Side-chain recognition between a minibinder and TsaE

The target is the tRNA threonylcarbamoyladenosine biosynthesis protein TsaE: MSYWTLPDETATTALAQRFAAVVDGGLVLYLHGDLGAGKTSFARALLTALGVGERVKSPTYSLVESYRAGELTAWHLDLYRIADAGELEWLGLDALGDAAALVLVEWPERGAGALPAPDLVLELEHAGNGRRARAEPHSDRGRAVLGRLGEG

The starting design is a minibinder of 65 residues: DEPELSAEGRREMAREIEALIREAERRLPDSEAVRQMAKNFRAAKGASSKKLYKAYRFVLRLLAQ

Predicted starting complex, target first:
């Protein structure tokens, strides 16, 4: 488990940039936290740092957005507004966990049973005027990413 | 509970869903959700009644946005 204090949005961006530097070969990343805890800011900063060549959109209404980052495909899902996890079945999200894809899922609890298993869970929470981030590995890939983040 | 469809009923429902997908593609040409649904629905062969009912509800939801 890794832990960060994020006093402002610049710190959130810097953390996302560190993740971008160590993500390769794909990763399923669940983003937990309440509204305003920084999930979308982190996800957008990570996609930007990976060098996606197009404007990063919010998937809150569209459900899913995809991007190219070199050889990596990035998927950004926001499940806040889904009515039924069963609807996600036709998006084929299970298969994304086995591909060379970065899969960022906001509000993953809304999609239980229809999502790929996470490699890493990042929990963002309010902490005074800033945020606190906590990461927990759920696979060998998640552990490898956290190990590389700890190297500095 | 949704009733079990006969083989002919499933084929008819699949045709209806395909028509709705085509409408969603026309109305939402930049939607990743529509692209993925269209791809996965067209690749599936012999979907169960349960899966077809879910597809029907999902495409209607996409068209309602």
């Amino acid at each position: 488990m890794s832990y960060w204090t994020l006093p402002d949005e610049t710190a959130t961006t810097a953390l996302a940039q560190r993740f971008a530097a160590v993500v390769d070969g794909g990763l399923v990343l669940y983003l937990h936290g309440d509204l305003g805890a920084g999930k979308t800011s982190f996800a957008r900063a990570l996609l930007t740092a990976l060098g996606v060549g197009e404007r990063v959109k919010s998937p809150t209404y569209s459900l899913v957005e995809s991007y190219r980052a070199g050889e990596l495909t990035a998927w950004h899902l926001d499940l806040y507004r889904i009515a039924d996890a069963g609807e996600l079945e036709w998006l084929g999200l299970d298969a994304l966990g086995d591909a060379a894809a970065l899969v960022l899922v906001e509000w993953p609890e809304r999609g239980a049973g229809a999502l790929p298993a996470p490699d890493l869970v990042l929990e963002l929470e309010h902490a005074g005027n800033g945020r606190r981030a906590r990461a927990e590995p759920h696979s060998d890939r998640g552990r490898a990413v956290l190990g590389r983040l700890g190297e500095g | 509970d949704e009733p079990e469809l006969s083989a002919e009923g499933r084929r008819e429902m699949a045709r209806e869903i395909e028509a709705l997908i085509r409408e969603a593609e026309r109305r939402l040409p930049d939607s990743e959700a529509v692209r993925q649904m269209a791809k996965n629905f067209r690749a599936a062969k012999g979907a169960s009644s349960k899966k077809l009912y879910k597809a029907y509800r999902f495409v209607l939801r996409l068209l309602a946005q």

The site on TsaE comprises a helical stretch bearing E87, E89, W90 and L91, the strand residues V64, S66 and W75, and loops that include Y61 to L63 and R81 to D84. The starting binder lays its second helix across the strands and toward target W90 and L91, while its third helix meets target L63 and the helical stretch. All structures and binding effects described here are computed, and none has been measured. Each variant is made from the working design, meaning the best design so far, and is compared with it. Mutations always refer to the binder.

Binding after A55S, in the third helix, is predicted to be weaker. The original alanine rests against target W90, whereas the serine variant cannot be placed on the target with confidence. A hydroxyl group probably pays a price for leaving water to sit against the indole ring. Alanine stays.

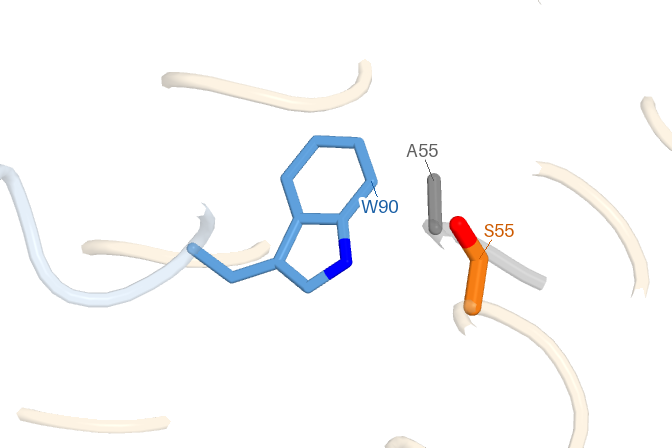
A55S is shown beside target W90, with the old side chain in gray, the new one in orange and the target residue in blue. Here and below, any dashes link polar atoms that lie close in one sampled model; the text goes by what most predictions agree on, which may be fewer bonds.

The binder bearing Q65S, at its C terminus, is expected to engage the target about as tightly as the working design does. Glutamine grazes target Y61 and S62, and serine reaches only Y61. A hydrogen bond from binder R61 to the backbone of target R81 also disappears without evident cost. The mutation is not kept.

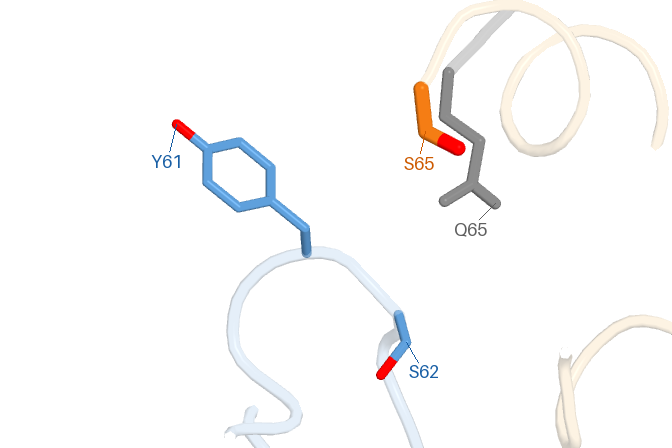
Q65S is shown with target Y61 and S62.

Upon Q36R, in the second helix, the modelled complex forms about as readily. Glutamine lies against target W75 and L91. Arginine retains the W75 contact and hydrogen bonds to the backbone of target L91 and G92, while binder E32 loses its packing against target S66. The new bonds may only repay the cost of bringing a charge onto a nonpolar surface. The working design is unchanged.

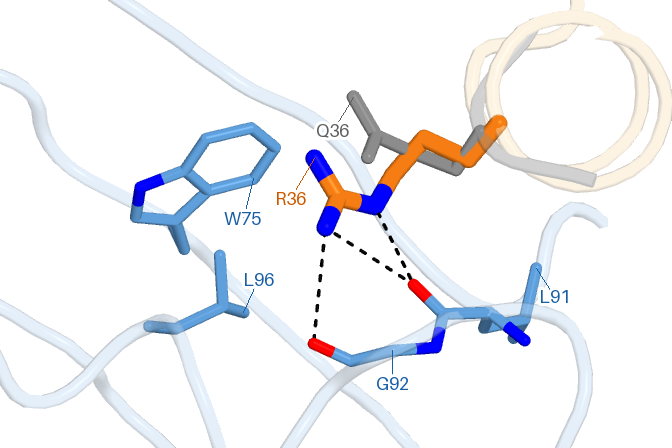
Q36R is shown with target W75, L91, G92 and L96.

Predicted binding after Q36M is much stronger. Methionine touches the same target residues as glutamine, W75 and L91, so the gain seems to lie in the nature of the contact. Its flexible side chain has a similar reach, but is much easier to strip of water than an amide or a guanidinium group. This variant becomes the working design.

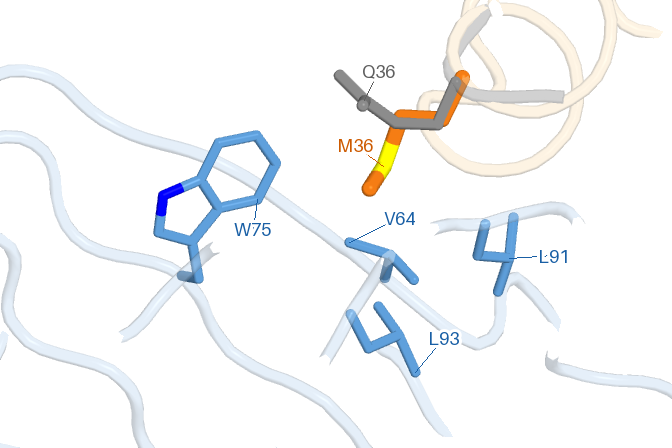
Q36M is shown among target V64, W75, L91 and L93.

The binder bearing A33V and F58N is predicted to hold the target far less tightly. In the working design, A33 of the second helix brushes target S62, V64 and L91, and F58 of the third covers target L63, E87 and L91. The variant has no reliable bound arrangement. Replacing a phenyl ring with a small amide plausibly removes nonpolar packing, although crowding by valine could also contribute. Both mutations are set aside.

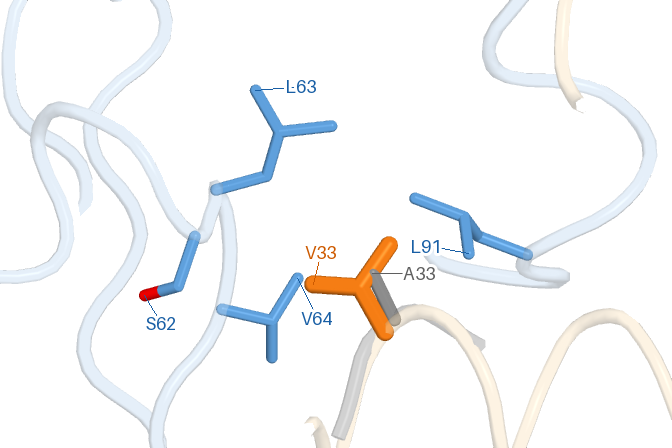
A33V is shown with target S62, L63, V64 and L91, with the variant laid onto the earlier design's pose.

With A55T and F58Y together, the computed complex forms much less readily. The original residues meet target W90 and the neighboring L63, E87 and L91, respectively, and the variant's position on the target is uncertain. Each mutation adds bulk and a hydroxyl group to a largely nonpolar contact, so either or both could be responsible. Neither is retained.

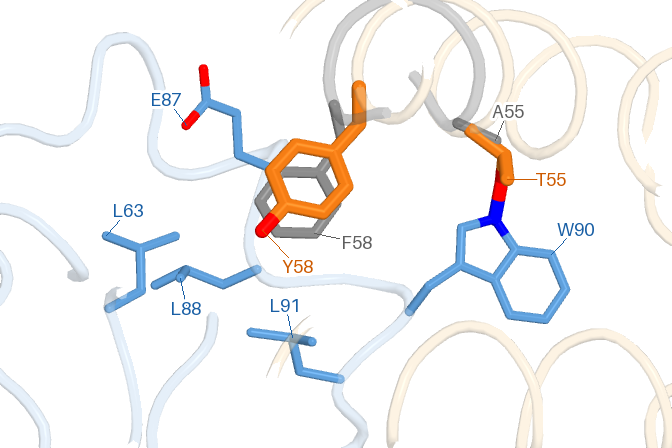
A55T and F58Y are shown with target L63, E87, L88, W90 and L91.

Binding after R57K, in the third helix, is computed to be about the same. Arginine only skims target E87 in this design, and lysine finds no lasting partner. The positive charge is preserved and little contact is lost, which may explain the indifference. Arginine remains.

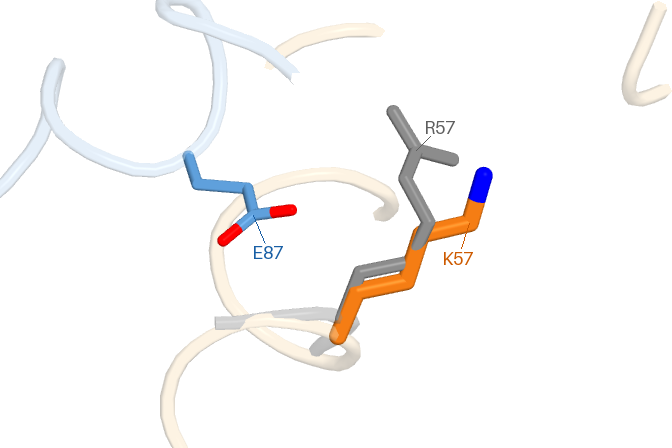
R57K is shown near target E87.

The binder bearing D30Y engages the target about as tightly as the working design, according to the prediction. This position lies in the loop before the second helix, where neither residue makes a persistent contact with TsaE. An aromatic ring appears to offer nothing without a surface to cover, and the mutation is left behind.

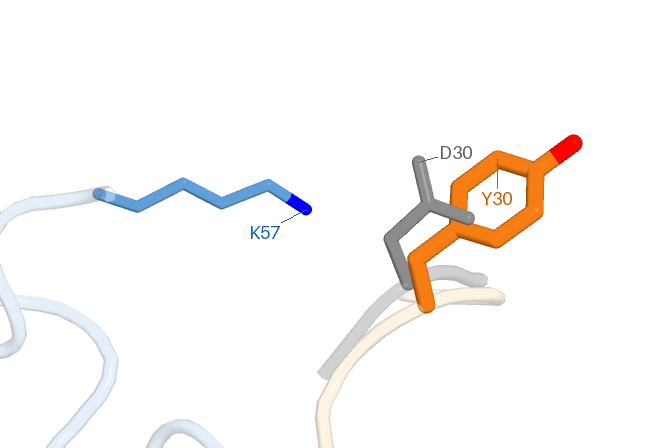
D30Y is shown with target K57.

Upon F58L, the complex is predicted to form more readily. Leucine keeps the contacts with target E87 and L91 and gives up the one with L63. Elsewhere, binder R57 now forms a salt bridge with target D84 and lies against E87, and binder E32 reaches target E65. A smaller side chain that is still nonpolar may let the third helix settle against the acidic part of the site. F58L joins Q36M in the working design.

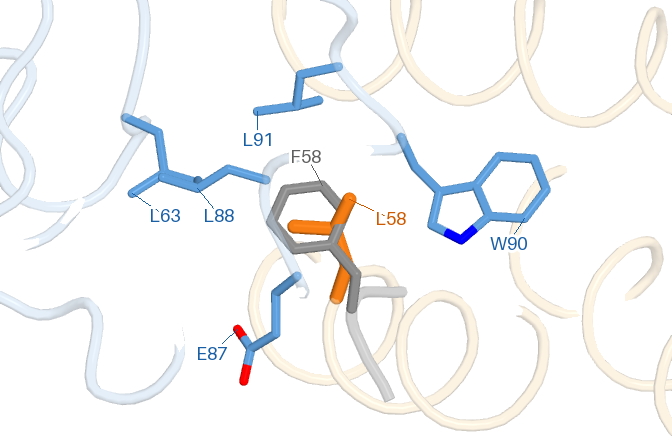
F58L is shown with target L63, E87, L88, W90 and L91.

Modelled binding after Y56M is essentially unchanged. Although position 56 lies between two contacting residues of the third helix, neither tyrosine nor methionine keeps in touch with the target. Successive side chains in a helix point about 100 degrees apart, so neighbors in sequence can have quite different roles. Tyrosine stays.

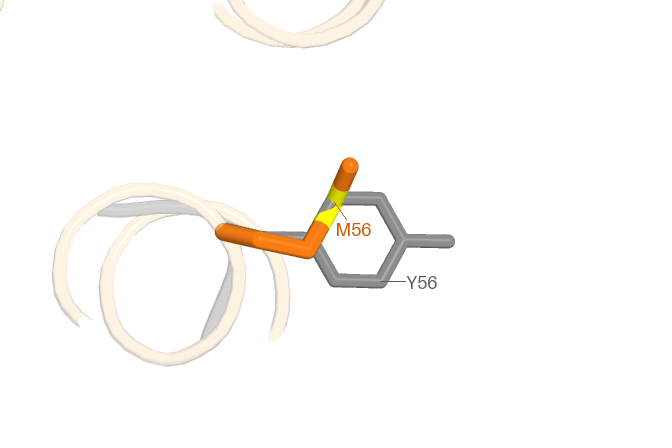
Y56M is shown with no target residue close enough to be drawn.

The binder bearing E32W and K51I is expected to engage the target far less tightly. At the start of the second helix, tryptophan keeps the contacts with target V64 and W75 and adds L93 and L96, but loses target E65 and the hydrogen bond to S66. In the third helix, isoleucine preserves the packing and backbone hydrogen bond that K51 makes with target W90. Binder N40 loses its bond to the backbone of target L91, and binder A47 parts from W90. The added nonpolar contact apparently fails to offset these losses, though the cost cannot be assigned to either mutation. The pair is dropped.

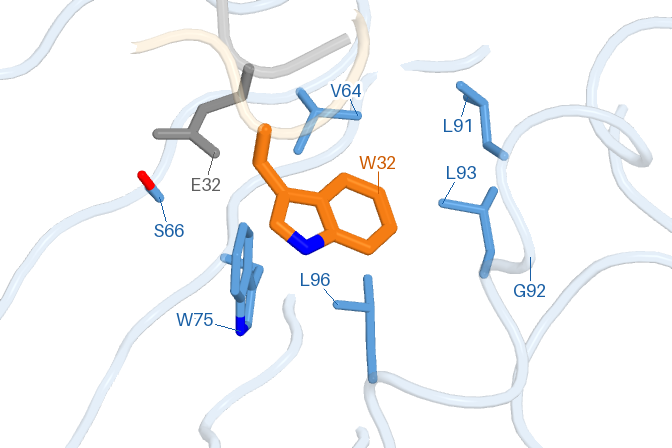
E32W is shown with target V64, S66, W75, L93 and L96 and their neighbors.

Upon M37V and K51Y, the modelled complex forms less readily. Valine in the second helix, like methionine, makes only glancing contact with target W90 and L91. Tyrosine keeps lysine's interactions with W90 and adds a hydrogen bond to target E89. However, binder N40 loses its bond to target L91, and binder R57 no longer lies against target E87. Small disturbances across the interface may outweigh the new bond, and neither mutation is carried forward.

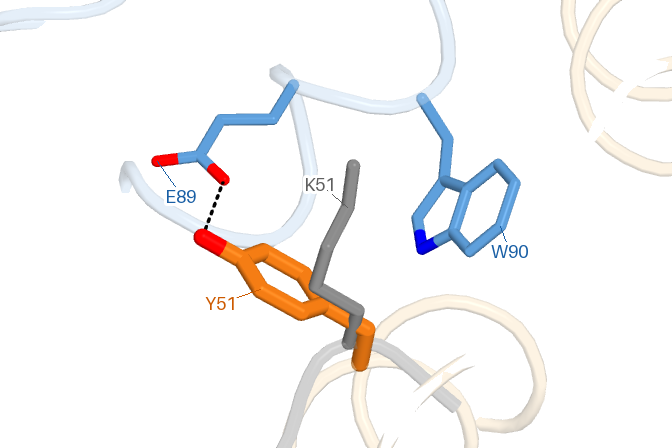
K51Y is shown beside target E89 and W90.

Binding after M37L and L62S is predicted to be much weaker. Position 37 loses its light touch on target W90 and keeps that on L91. Binder L62, near the end of the third helix, brushes target S62 and L63, whereas the serine replacing it hydrogen bonds to both. The whole binder shifts: its E32 leaves target V64 and E65 for T73, and backbone bonds from binder E32 and A33 replace the side-chain bond to target S66. These new bonds seem to belong to a less favorable overall fit. The working design stands.

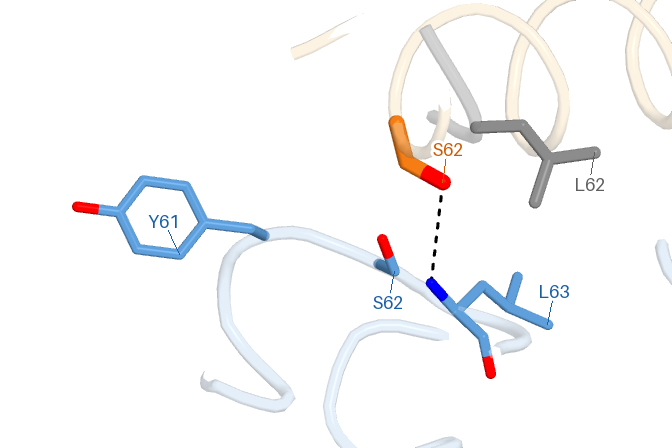
L62S is shown with target Y61, S62 and L63, with the old binder laid onto the new pose.

The binder bearing E32H and A33F is computed to hold the target far less tightly. Phenylalanine reaches much farther than alanine, meeting target V64, W75, L91, L93 and L96. Histidine retains only target W75 and loses the hydrogen bond to S66, while binder N40 again loses its bond to target L91. As in the variant containing E32W, broader hydrophobic coverage accompanies a poorer result. This suggests that the glutamate's bond matters, although neither variant isolates it. Both mutations are discarded.

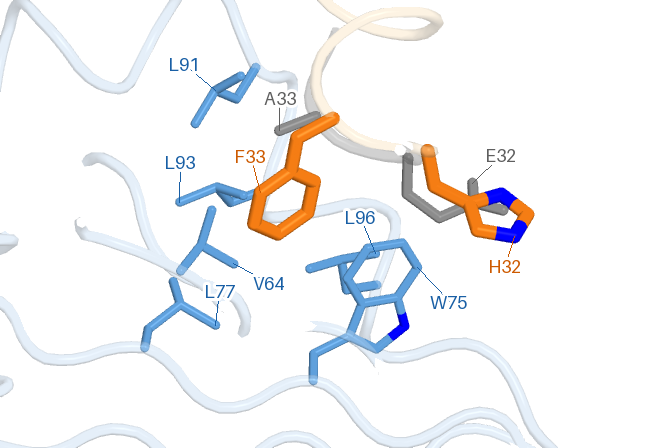
E32H and A33F are shown with target V64, W75, L77, L91, L93 and L96, with the old binder laid onto the new pose.

Upon F41Y, in the second helix, the complex is expected to form about as readily. Either ring rests against target W90, and the added hydroxyl finds no hydrogen-bonding partner on the target. The shared aromatic ring presumably does the work. Phenylalanine is retained.

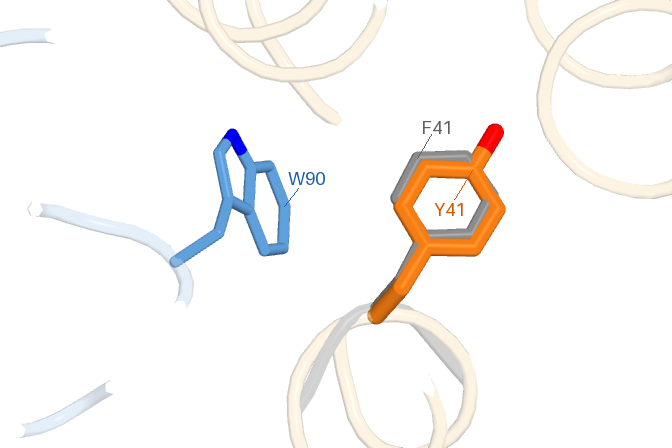
F41Y is shown beside target W90.

Computed binding after K51R and L58Y is much weaker. In the working design, K51 holds target W90 and L58 meets target E87 and L91, but the variant yields no trustworthy bound structure. Both variants with tyrosine at position 58 fare badly, consistent with a poor fit for a large ring with a polar tip. Each carries another mutation, however, so this remains an inference. The pair is not adopted.

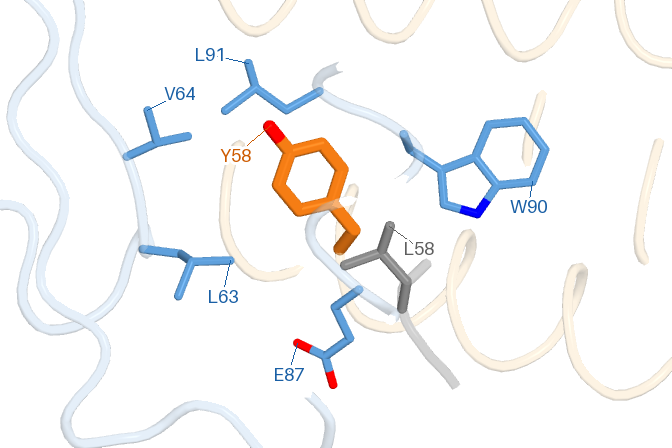
L58Y is shown with target L63, V64, E87, W90 and L91.

The binder bearing A47P and K54A is predicted to engage the target more tightly. Proline, in the loop between the second and third helices, lies against target W90 as alanine does. Shortening K54 removes its salt bridge with target E89 and its packing against G86, leaving faint contacts with G86, E87 and W90. Binder E32 also loses target E65, and binder N40 its bond to target L91. The contacts do not explain the gain. Proline may stiffen the loop and alanine may stabilize the helix, but their effects cannot be separated. Both enter the working design.

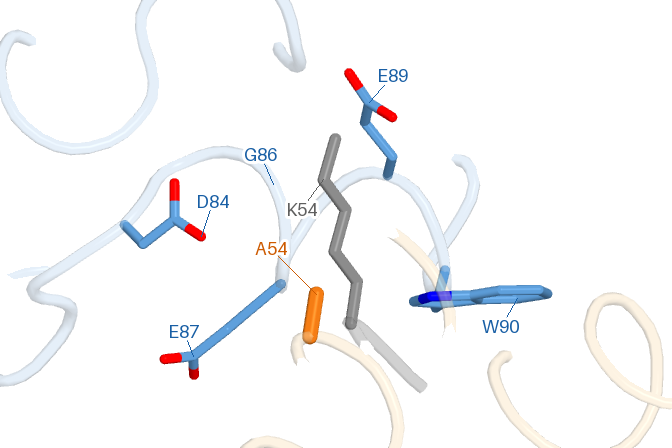
K54A is shown with target D84, G86, E87, E89 and W90.

Upon L58E, the modelled complex forms far less readily. Leucine sits against target E87 and L91, whereas the glutamate variant has no dependable placement. A carboxylate here would probably be both shielded from water by L91 and repelled by E87. Leucine stays.

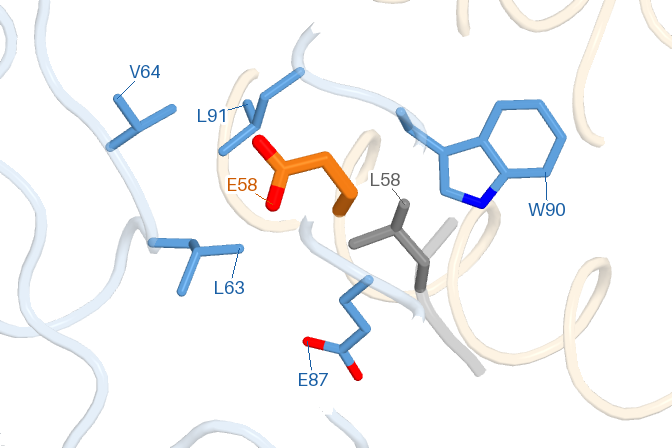
L58E is shown with target L63, V64, E87, W90 and L91.

The best design overall carries Q36M, A47P, K54A and F58L. Its interface is modelled with confidence, and its predicted binding is much stronger than that of the starting design.

Its sequence is: DEPELSAEGRREMAREIEALIREAERRLPDSEAVRMMAKNFRAAKGPSSKKLYAAYRLVLRLLAQ

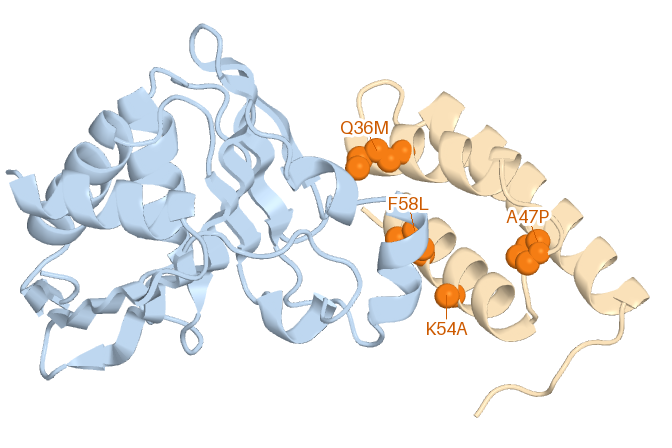
The final complex is shown with the target in pale blue, the binder in pale orange and the side chains that differ from the start as orange spheres.

The predictions favor a binder that surrounds target W90 and covers target L91 with nonpolar side chains of moderate size. Binder N40, F41, A44, P47, K51 and A55 enclose the tryptophan, with hydrogen bonds from N40 and the backbone of K51. Alanine is preferred to serine at position 55, while position 41 accepts phenylalanine or tyrosine. Against target L91, methionine at 36 and leucine at 58 give the gains that can be traced to single mutations. Proline at 47 and alanine at 54 are favored as a pair, even without the salt bridge to target E89.

Around this center, the favored design keeps binder E32 bonded to target S66, binder R57 and R61 facing the acidic patch of target D84 and E87, and binder L62 against target L63. The substitutions tried at binder positions 30, 56 and 65 make little difference. The predictions argue against a negative charge at position 58 and, on the less certain evidence of paired mutations, against asparagine or tyrosine there, serine at 62, and aromatic rings at 32 and 33. Added hydrogen bonds or wider hydrophobic contact bring no predicted benefit in these variants when interactions elsewhere are given up in exchange.